Fitting a minibinder helix to an archaeal FCP1 homology domain

A protein surface that mixes charged side chains, nonpolar groups and exposed backbone poses a problem of compensation: a partner that displaces water must offer something in return to each polar group it covers. The site considered here, on an archaeal FCP1 homology domain-containing protein, presented such a mixture across helices, strands and loops. Its partner was a 63-residue minibinder.

Target sequence: MRLLILDLDGTLWDHEDASRLTPPYEFHGDYLVDAYGEELHLFPGVREFLDWASERFLLSIASWNVEEKVRPILEGFGLWDYFLFPKIEGHPNKADMIRRTIEELESIGYTIDDVIYVDDRAIHVDKIKQELPDVDFIHMWVDVKSFEELKQLLEKLD

Starting binder sequence: MTAEELRERIAMLEAILAALQALKQYLKDNPGEGSAQRIEEIGLLIRIVKHEIRPTKFALRQQ

The predicted pose of the binder on its target:
């Protein structure tokens, strides 16, 4: 099985830190409004991409954020059920997040052959490569400019 | 797997998914001691079943 690990802030949606939003959230299709009128928008093509990817990959999350605030956002957009063993944690060690997700998937009987990590920021990559050298990194908005381009890149890796 | 085997697998997994969704909703509507943990456990099973359905449907379309 192939595993696709996605960042959240700046990757799936336009907000740089969803923990700064204040519940309750009001959902309007592809965006939300928080208690103080601040908005968070899914990037174009995210839903179509997740549908496509869910047929071909195990999907998970590695996010430096606050799960209590972020999980309701994913649930409110109807996206939570795409992800197995997501890690949304208040620390920057994404290598540890990814390692634990792999271990949990293997504990329920999956064999993980390939791991692809997608993030709009490259700041975590050095530690990930040091600890998990076989993880492939795609720099969102740098290596690809849209979710359609991300799909096309992933199709070439087949 | 044959197209017939893929269809049978999809039917079985969709029946399991429907049952898990109904049980999850029942527990939400009838809270008790341990309900929150049970809802989380069923949520994981739902996600696993969805991850089995989607590739199986894709494989059938490729027949």
């Amino acid at each position: 099985m192939r595993l696709l690990i996605l960042d959240l802030d700046g990757t799936l949606w336009d907000h740089e830190d969803a923990s700064r939003l204040t519940p309750p959230y009001e959902f309007h299709g592809d965006y939300l409004v928080d208690a103080y009128g601040e908005e968070l928008h899914l990037f174009p093509g995210v839903r179509e991409f997740l549908d496509w990817a869910s047929e071909r990959f195990l999907l998970s999350i590695a996010s430096w954020n606050v799960e209590e605030k972020v999980r309701p956002i994913l649930e409110g957009f109807g996206l939570w059920d795409y992800f197995l063993f997501p890690k949304i944690e208040g620390h920057p060690n994404k290598a540890d997040m990814i390692r634990r997700t792999i271990e949990e998937l293997e504990s329920i009987g999956y064999t993980i052959d390939d791991v692809i990590y997608v993030d709009d920021r490259a700041i975590h990559v050095d530690k990930i490569k040091q600890e998990l050298p076989d993880v492939d990194f795609i720099h969102m908005w740098v290596d690809v400019k849209s979710f359609e381009e991300l799909k096309q890149l992933l199709e070439k890796l087949d | 797997m044959t197209a017939e085997e893929l269809r049978e697998r999809i039917a079985m997994l969709e029946a399991i998914l429907a049952a898990l969704q109904a049980l999850k909703q029942y527990l939400k509507d009838n809270p008790g001691e341990g309900s929150a943990q049970r809802i989380e456990e069923i949520g994981l099973l739902i996600r696993i079943v969805k991850h089995e359905i989607r590739p199986t449907k894709f494989a059938l379309r490729q027949q």

Every structure and every effect on binding described here was inferred by computation, and none was measured.

In the starting model, the binder laid its second helix across the site, from Glu40 beside target Arg71 to Arg61 beside target Glu55. Each candidate carried one edit and was compared with the baseline, the best design up to that point. Only an edit that improved on the baseline was carried forward.

The first candidate, L44E, was predicted to diminish binding greatly. The binder's Leu44 had rested against the ring of target Phe85. With glutamate in its place, the binder could not be positioned reliably on the target, so there were no new contacts from which to read a cause.

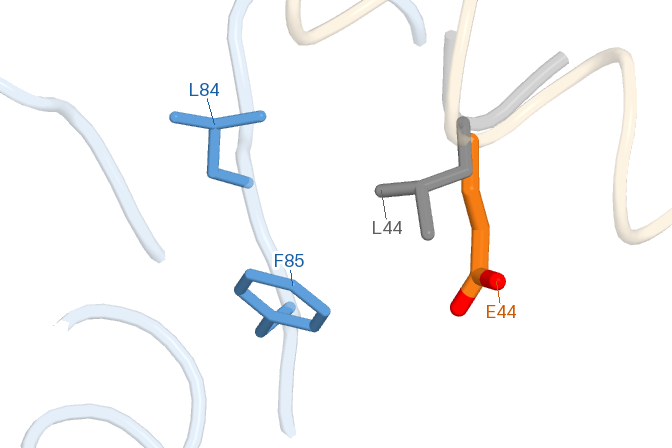
L44E near target Leu84 and Phe85, with the old side chain in gray, the new one in orange and target residues in blue. These views use one predicted model apiece and draw its polar contacts as dashes; the discussion ignores those that don't recur across predictions.

P55V was predicted to boost binding and became the baseline. The binder's Pro55 had only grazed target Ser54 and Glu55, whereas valine packed against Glu55. Binder Arg47, Lys50 and His51 gained packing with target Trp80, Asp81 and Tyr110, respectively, although His51 lost its hydrogen bond to the backbone of target Tyr82. Proline lacks the amide hydrogen that a regular helix needs, so its removal may have let the whole helix settle better.

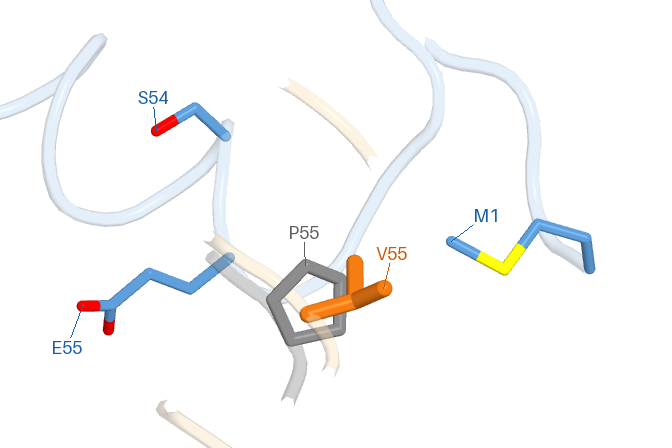
P55V shown with target Met1, Ser54 and Glu55.

On this new baseline, E40W sharply diminished predicted binding. The binder's Glu40 had formed a salt bridge with target Arg71, and tryptophan found no lasting contact to replace it. An indole ring can stack against arginine, but here the edit apparently traded a charge pair for unused bulk.

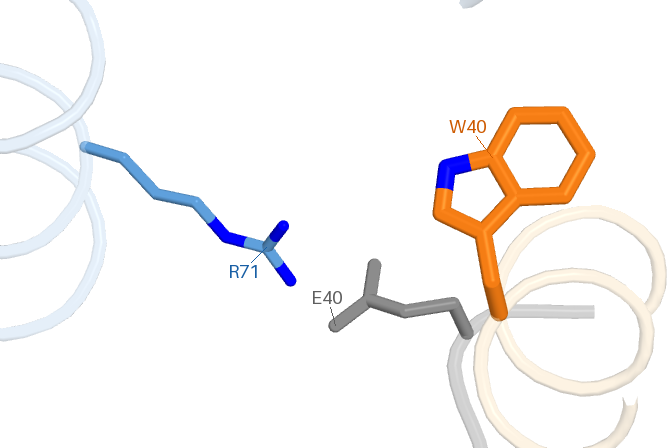
E40W shown with target Arg71.

Binding was also predicted to diminish with E52M. The binder's Glu52 had made a hydrogen bond to target Tyr110, while methionine held no steady contact, and binder His51 lost its packing against the same tyrosine. The carboxylate, a much better acceptor than a thioether, probably helped to organize this corner of the interface.

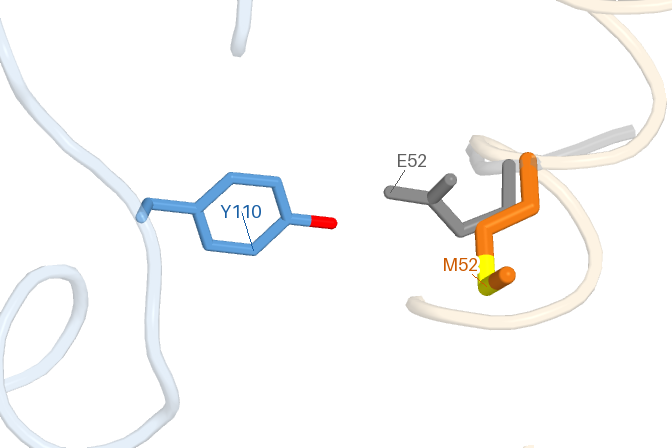
E52M beside target Tyr110.

The candidate F58D was predicted to diminish binding by a wide margin. The binder's Phe58 had lain against target Glu55 and Arg56, whose side chains offer nonpolar stems as well as charged tips. Aspartate formed a salt bridge with Arg56 but also pressed its negative charge close to Glu55. Repulsion and the loss of the broad ring seemed to outweigh the new pairing.

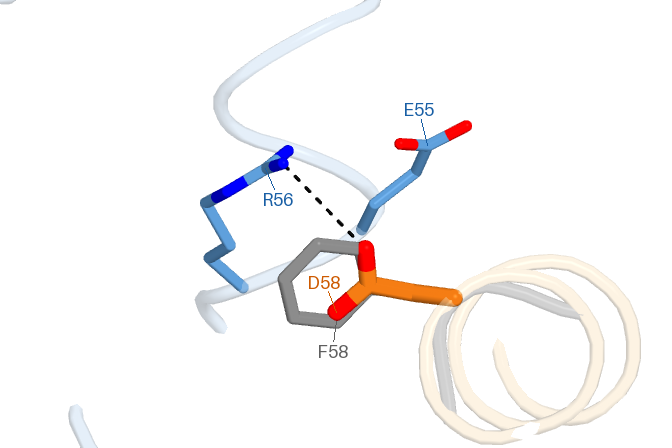
F58D with target Glu55 and Arg56.

I48V left predicted binding essentially unchanged and was not adopted. The binder's Ile48 had packed against target Ile108, and valine, one carbon smaller, only brushed target Leu84, Ile108 and Tyr110. Close packing against Ile108 therefore appeared to contribute little by itself.

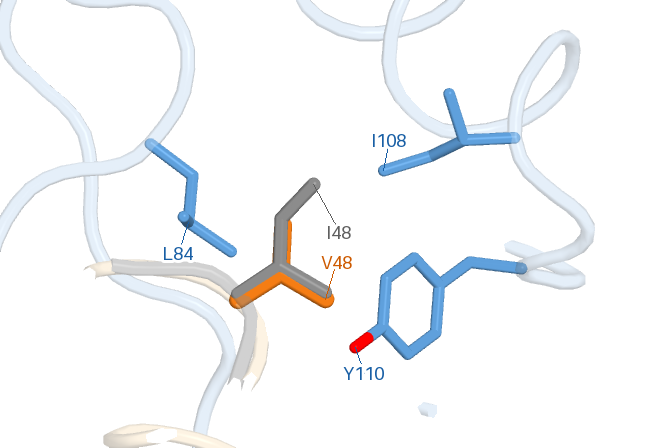
I48V among target Leu84, Ile108 and Tyr110.

L44E, tried again with Val55 now in the binder, was predicted to boost binding and joined the baseline. Like the leucine before it, Glu44 packed against target Phe85, but it added a hydrogen bond to that residue's backbone, and binder Ile48 gained contact with Phe85 too. Glutamate can lay its methylene groups against a ring while its carboxylate accepts a bond from an amide. Since the same edit had fared badly alongside binder Pro55, its benefit plausibly depended on how the helix was seated.

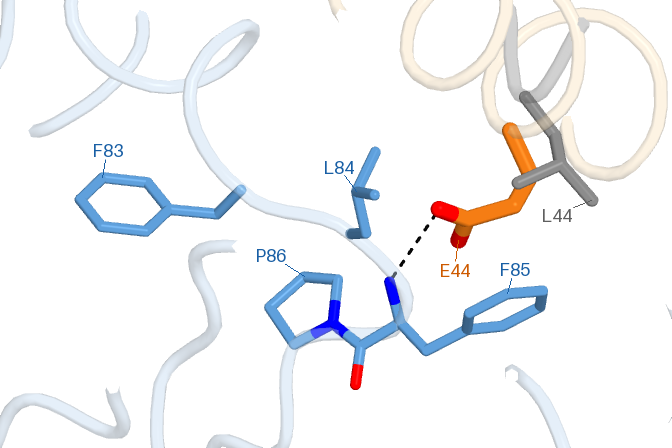
L44E beside target Phe83, Leu84, Phe85 and Pro86.

Against the baseline carrying P55V+L44E, E40A was predicted to diminish binding. Alanine gave up the salt bridge to target Arg71 and made no stable contact of its own. Farther along the helix, binder Arg54 lost a hydrogen bond that it made in the baseline to the backbone of target Asp81. A penalty from so small a side chain suggested that the charge pair itself had value.

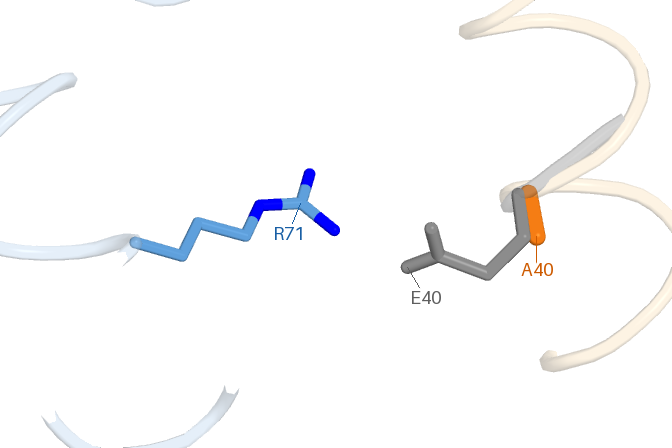
E40A shown with target Arg71.

R47D was predicted to diminish binding severely. The binder's Arg47 had packed against target Trp80 and Asp81 and donated a hydrogen bond to the backbone of target Phe83, despite lying near the like charge of target Arg71. No dependable arrangement of the complex emerged with aspartate. Being short and anionic, it presumably could not supply that bond and may have been repelled by Asp81.

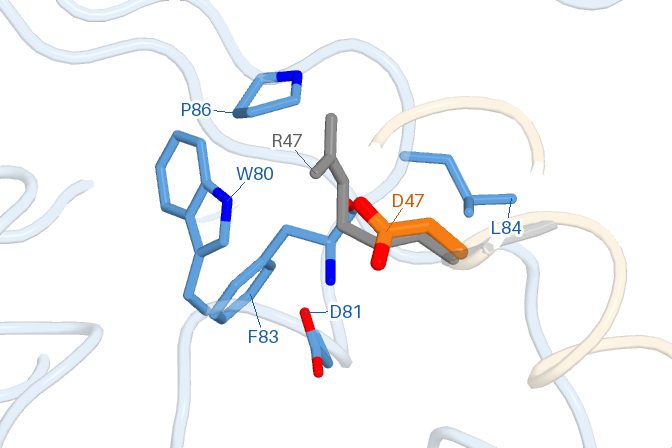
R47D laid onto the baseline's pose, with target Trp80, Asp81, Phe83, Leu84 and Pro86.

With I48M, predicted binding diminished greatly. The binder's Ile48 had touched target Phe85 and Ile108; methionine kept Ile108 but exchanged Phe85 for target Tyr110, and binder Arg54 lost its bond to the target Asp81 backbone. Given that valine had been tolerated earlier, a compact, branched shape may have suited this position better than a long, flexible one, though the contacts did not fully explain the size of the loss.

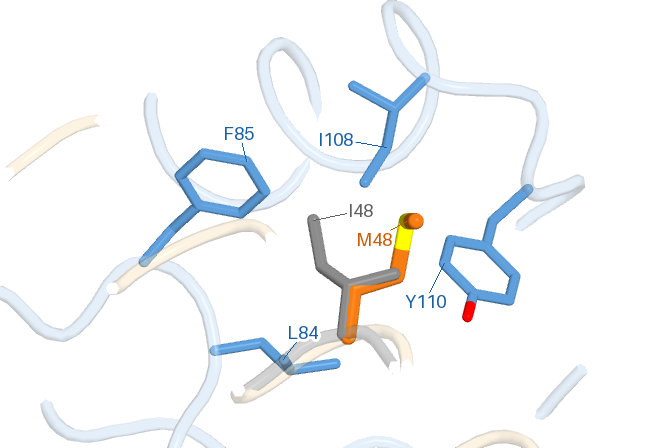
I48M among target Leu84, Phe85, Ile108 and Tyr110.

The edit R47K was predicted to diminish binding. Lysine preserved the packing against target Trp80 and Asp81 and the bond to the Phe83 backbone. It also reached target Leu84, while binder His51 gained a bond to the backbone of target Ser54. However, target Asp81 lost its packing with binder Lys50 and its backbone bond with binder Arg54. Arginine thus seemed to support its neighbors in a way that charge alone did not reproduce.

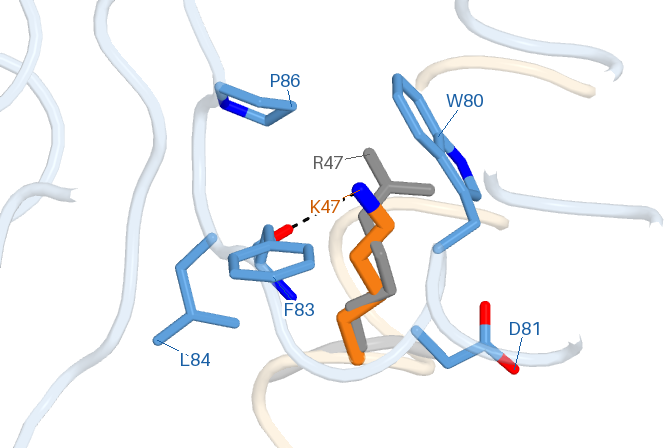
R47K with target Trp80, Asp81, Phe83, Leu84 and Pro86.

K50A diminished binding in the prediction. The binder's Lys50 had both leaned on target Asp81 and formed a salt bridge with it, and alanine did neither. The bond from binder Arg54 to the Asp81 backbone disappeared as well, suggesting that these basic side chains held the aspartate together.

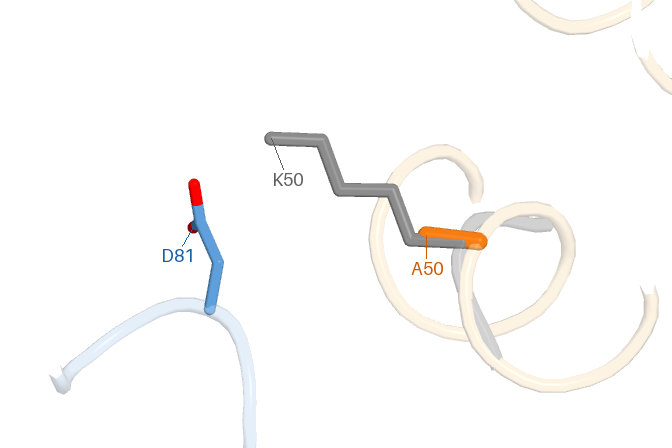
K50A beside target Asp81.

For E40R, the computed result was diminished binding. Arginine could not pair with target Arg71 as the binder's glutamate had, and it found no other steady partner. Tryptophan, alanine and arginine had now all forfeited that salt bridge, making its loss the simplest shared explanation.

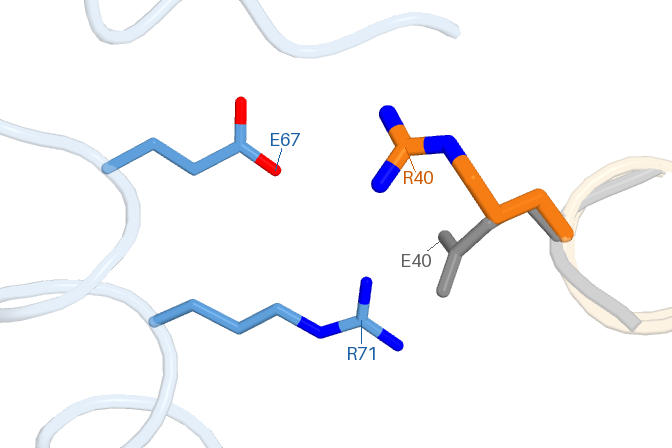
E40R shown with target Glu67 and Arg71.

R47V was predicted to diminish binding strongly. Valine still touched target Asp81 but lacked arginine's contact with target Trp80 and its bond to the Phe83 backbone. Binder Glu44 and Ile48 also lost their hold on target Phe85. The long side chain at binder position 47 appeared to anchor this stretch of helix against the target loop.

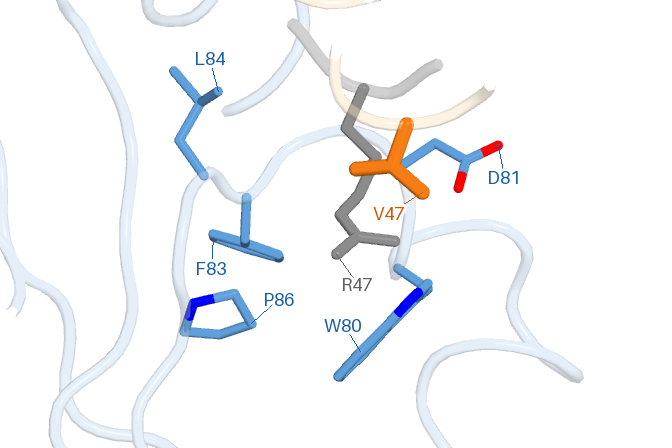
R47V with target Trp80, Asp81, Phe83, Leu84 and Pro86.

Predicted binding diminished steeply with H51V. The binder's His51 had nestled among target Leu58, Leu84 and Tyr110, of which valine reached only Leu84. Once again binder Glu44 and Ile48 parted from target Phe85. The flat imidazole probably spanned a space that valine could not fill, with consequences for the seating of the helix.

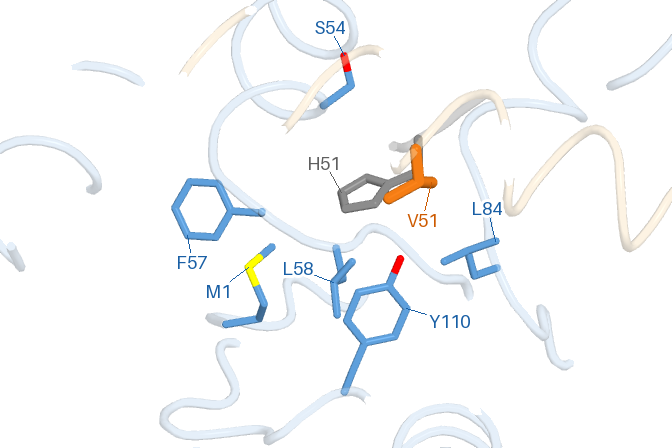
H51V among target Met1, Ser54, Phe57, Leu58, Leu84 and Tyr110.

The candidate E44Y was expected from its model to diminish binding. Tyrosine kept the packing against target Phe85 but lost glutamate's backbone hydrogen bond, and binder Glu40 came close to the like charge of target Glu67. Together with the earlier comparison against leucine on the Val55 helix, this suggested that packing alone was worth less here than packing joined to a hydrogen bond.

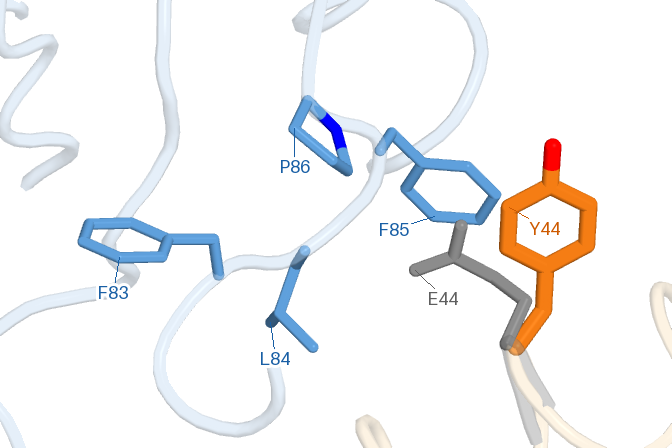
E44Y beside target Phe83, Leu84, Phe85 and Pro86.

R54Q was predicted to diminish binding greatly. The binder's Arg54 had rested against target Ser54 and bonded to the backbone of target Asp81. With glutamine, the binder's placement became uncertain. Glutamine can donate hydrogen bonds but is shorter and neutral, so reach or charge may have been what was missing.

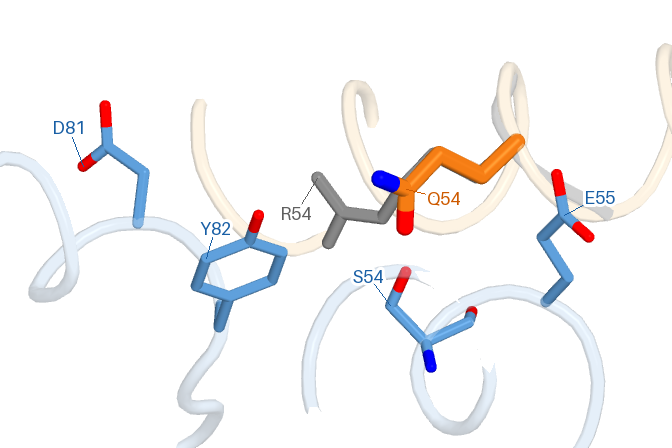
R54Q laid onto the baseline's pose, with target Ser54, Glu55, Asp81 and Tyr82.

R54Y diminished predicted binding drastically too, and it yielded no trustworthy model of the complex. A rigid phenol presumably could not follow arginine's path past target Ser54 to the Asp81 backbone, although no new contacts were available to test that reading.

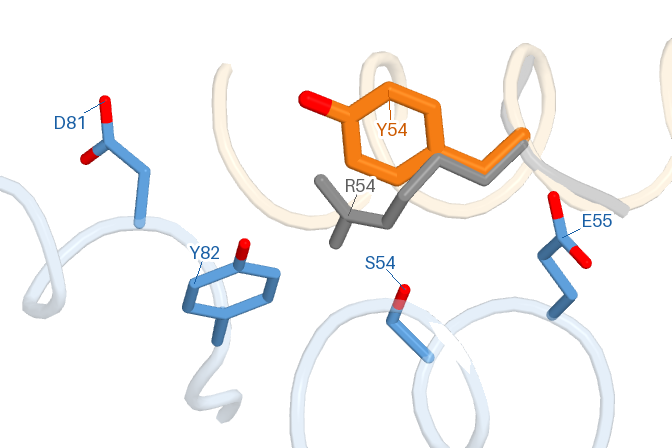
R54Y laid onto the baseline's pose, with target Ser54, Glu55, Asp81 and Tyr82.

The best design overall carried P55V+L44E. Together these edits were predicted to boost binding greatly over the start, and the resulting interface was modelled with confidence.

Final binder sequence: MTAEELRERIAMLEAILAALQALKQYLKDNPGEGSAQRIEEIGELIRIVKHEIRVTKFALRQQ

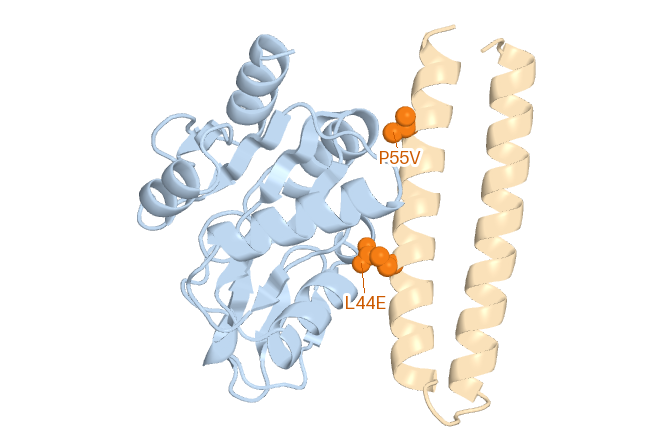
The whole final complex, with the target in pale blue, the binder in pale orange and the side chains changed by P55V+L44E as orange spheres.

For this target, the predictions favored a helix with valine in place of proline at binder position 55 and with long polar side chains that reached exposed backbone. Binder Arg47 bonded to the backbone of target Phe83, and binder Arg54 to that of target Asp81. Binder Glu44 did the same at target Phe85, but was favored only once the proline had gone. Rings were preferred to the smaller residues tried at binder His51, among target Leu58, Leu84 and Tyr110, and at binder Phe58, across target Glu55 and Arg56. Binder position 48 suited a compact, branched side chain such as isoleucine.

Around these positions, the predictions favored matched polar partners: binder Glu40 with target Arg71, binder Lys50 with target Asp81, and binder Glu52 with target Tyr110. Binder Arg61 paired with target Glu55, but was never varied. The binder changes they most strongly disfavored were short side chains at 47 or 51, neutral replacements at 54, methionine at 48, tryptophan at 40, and an acid at 58, where a new salt bridge came with a like charge next door.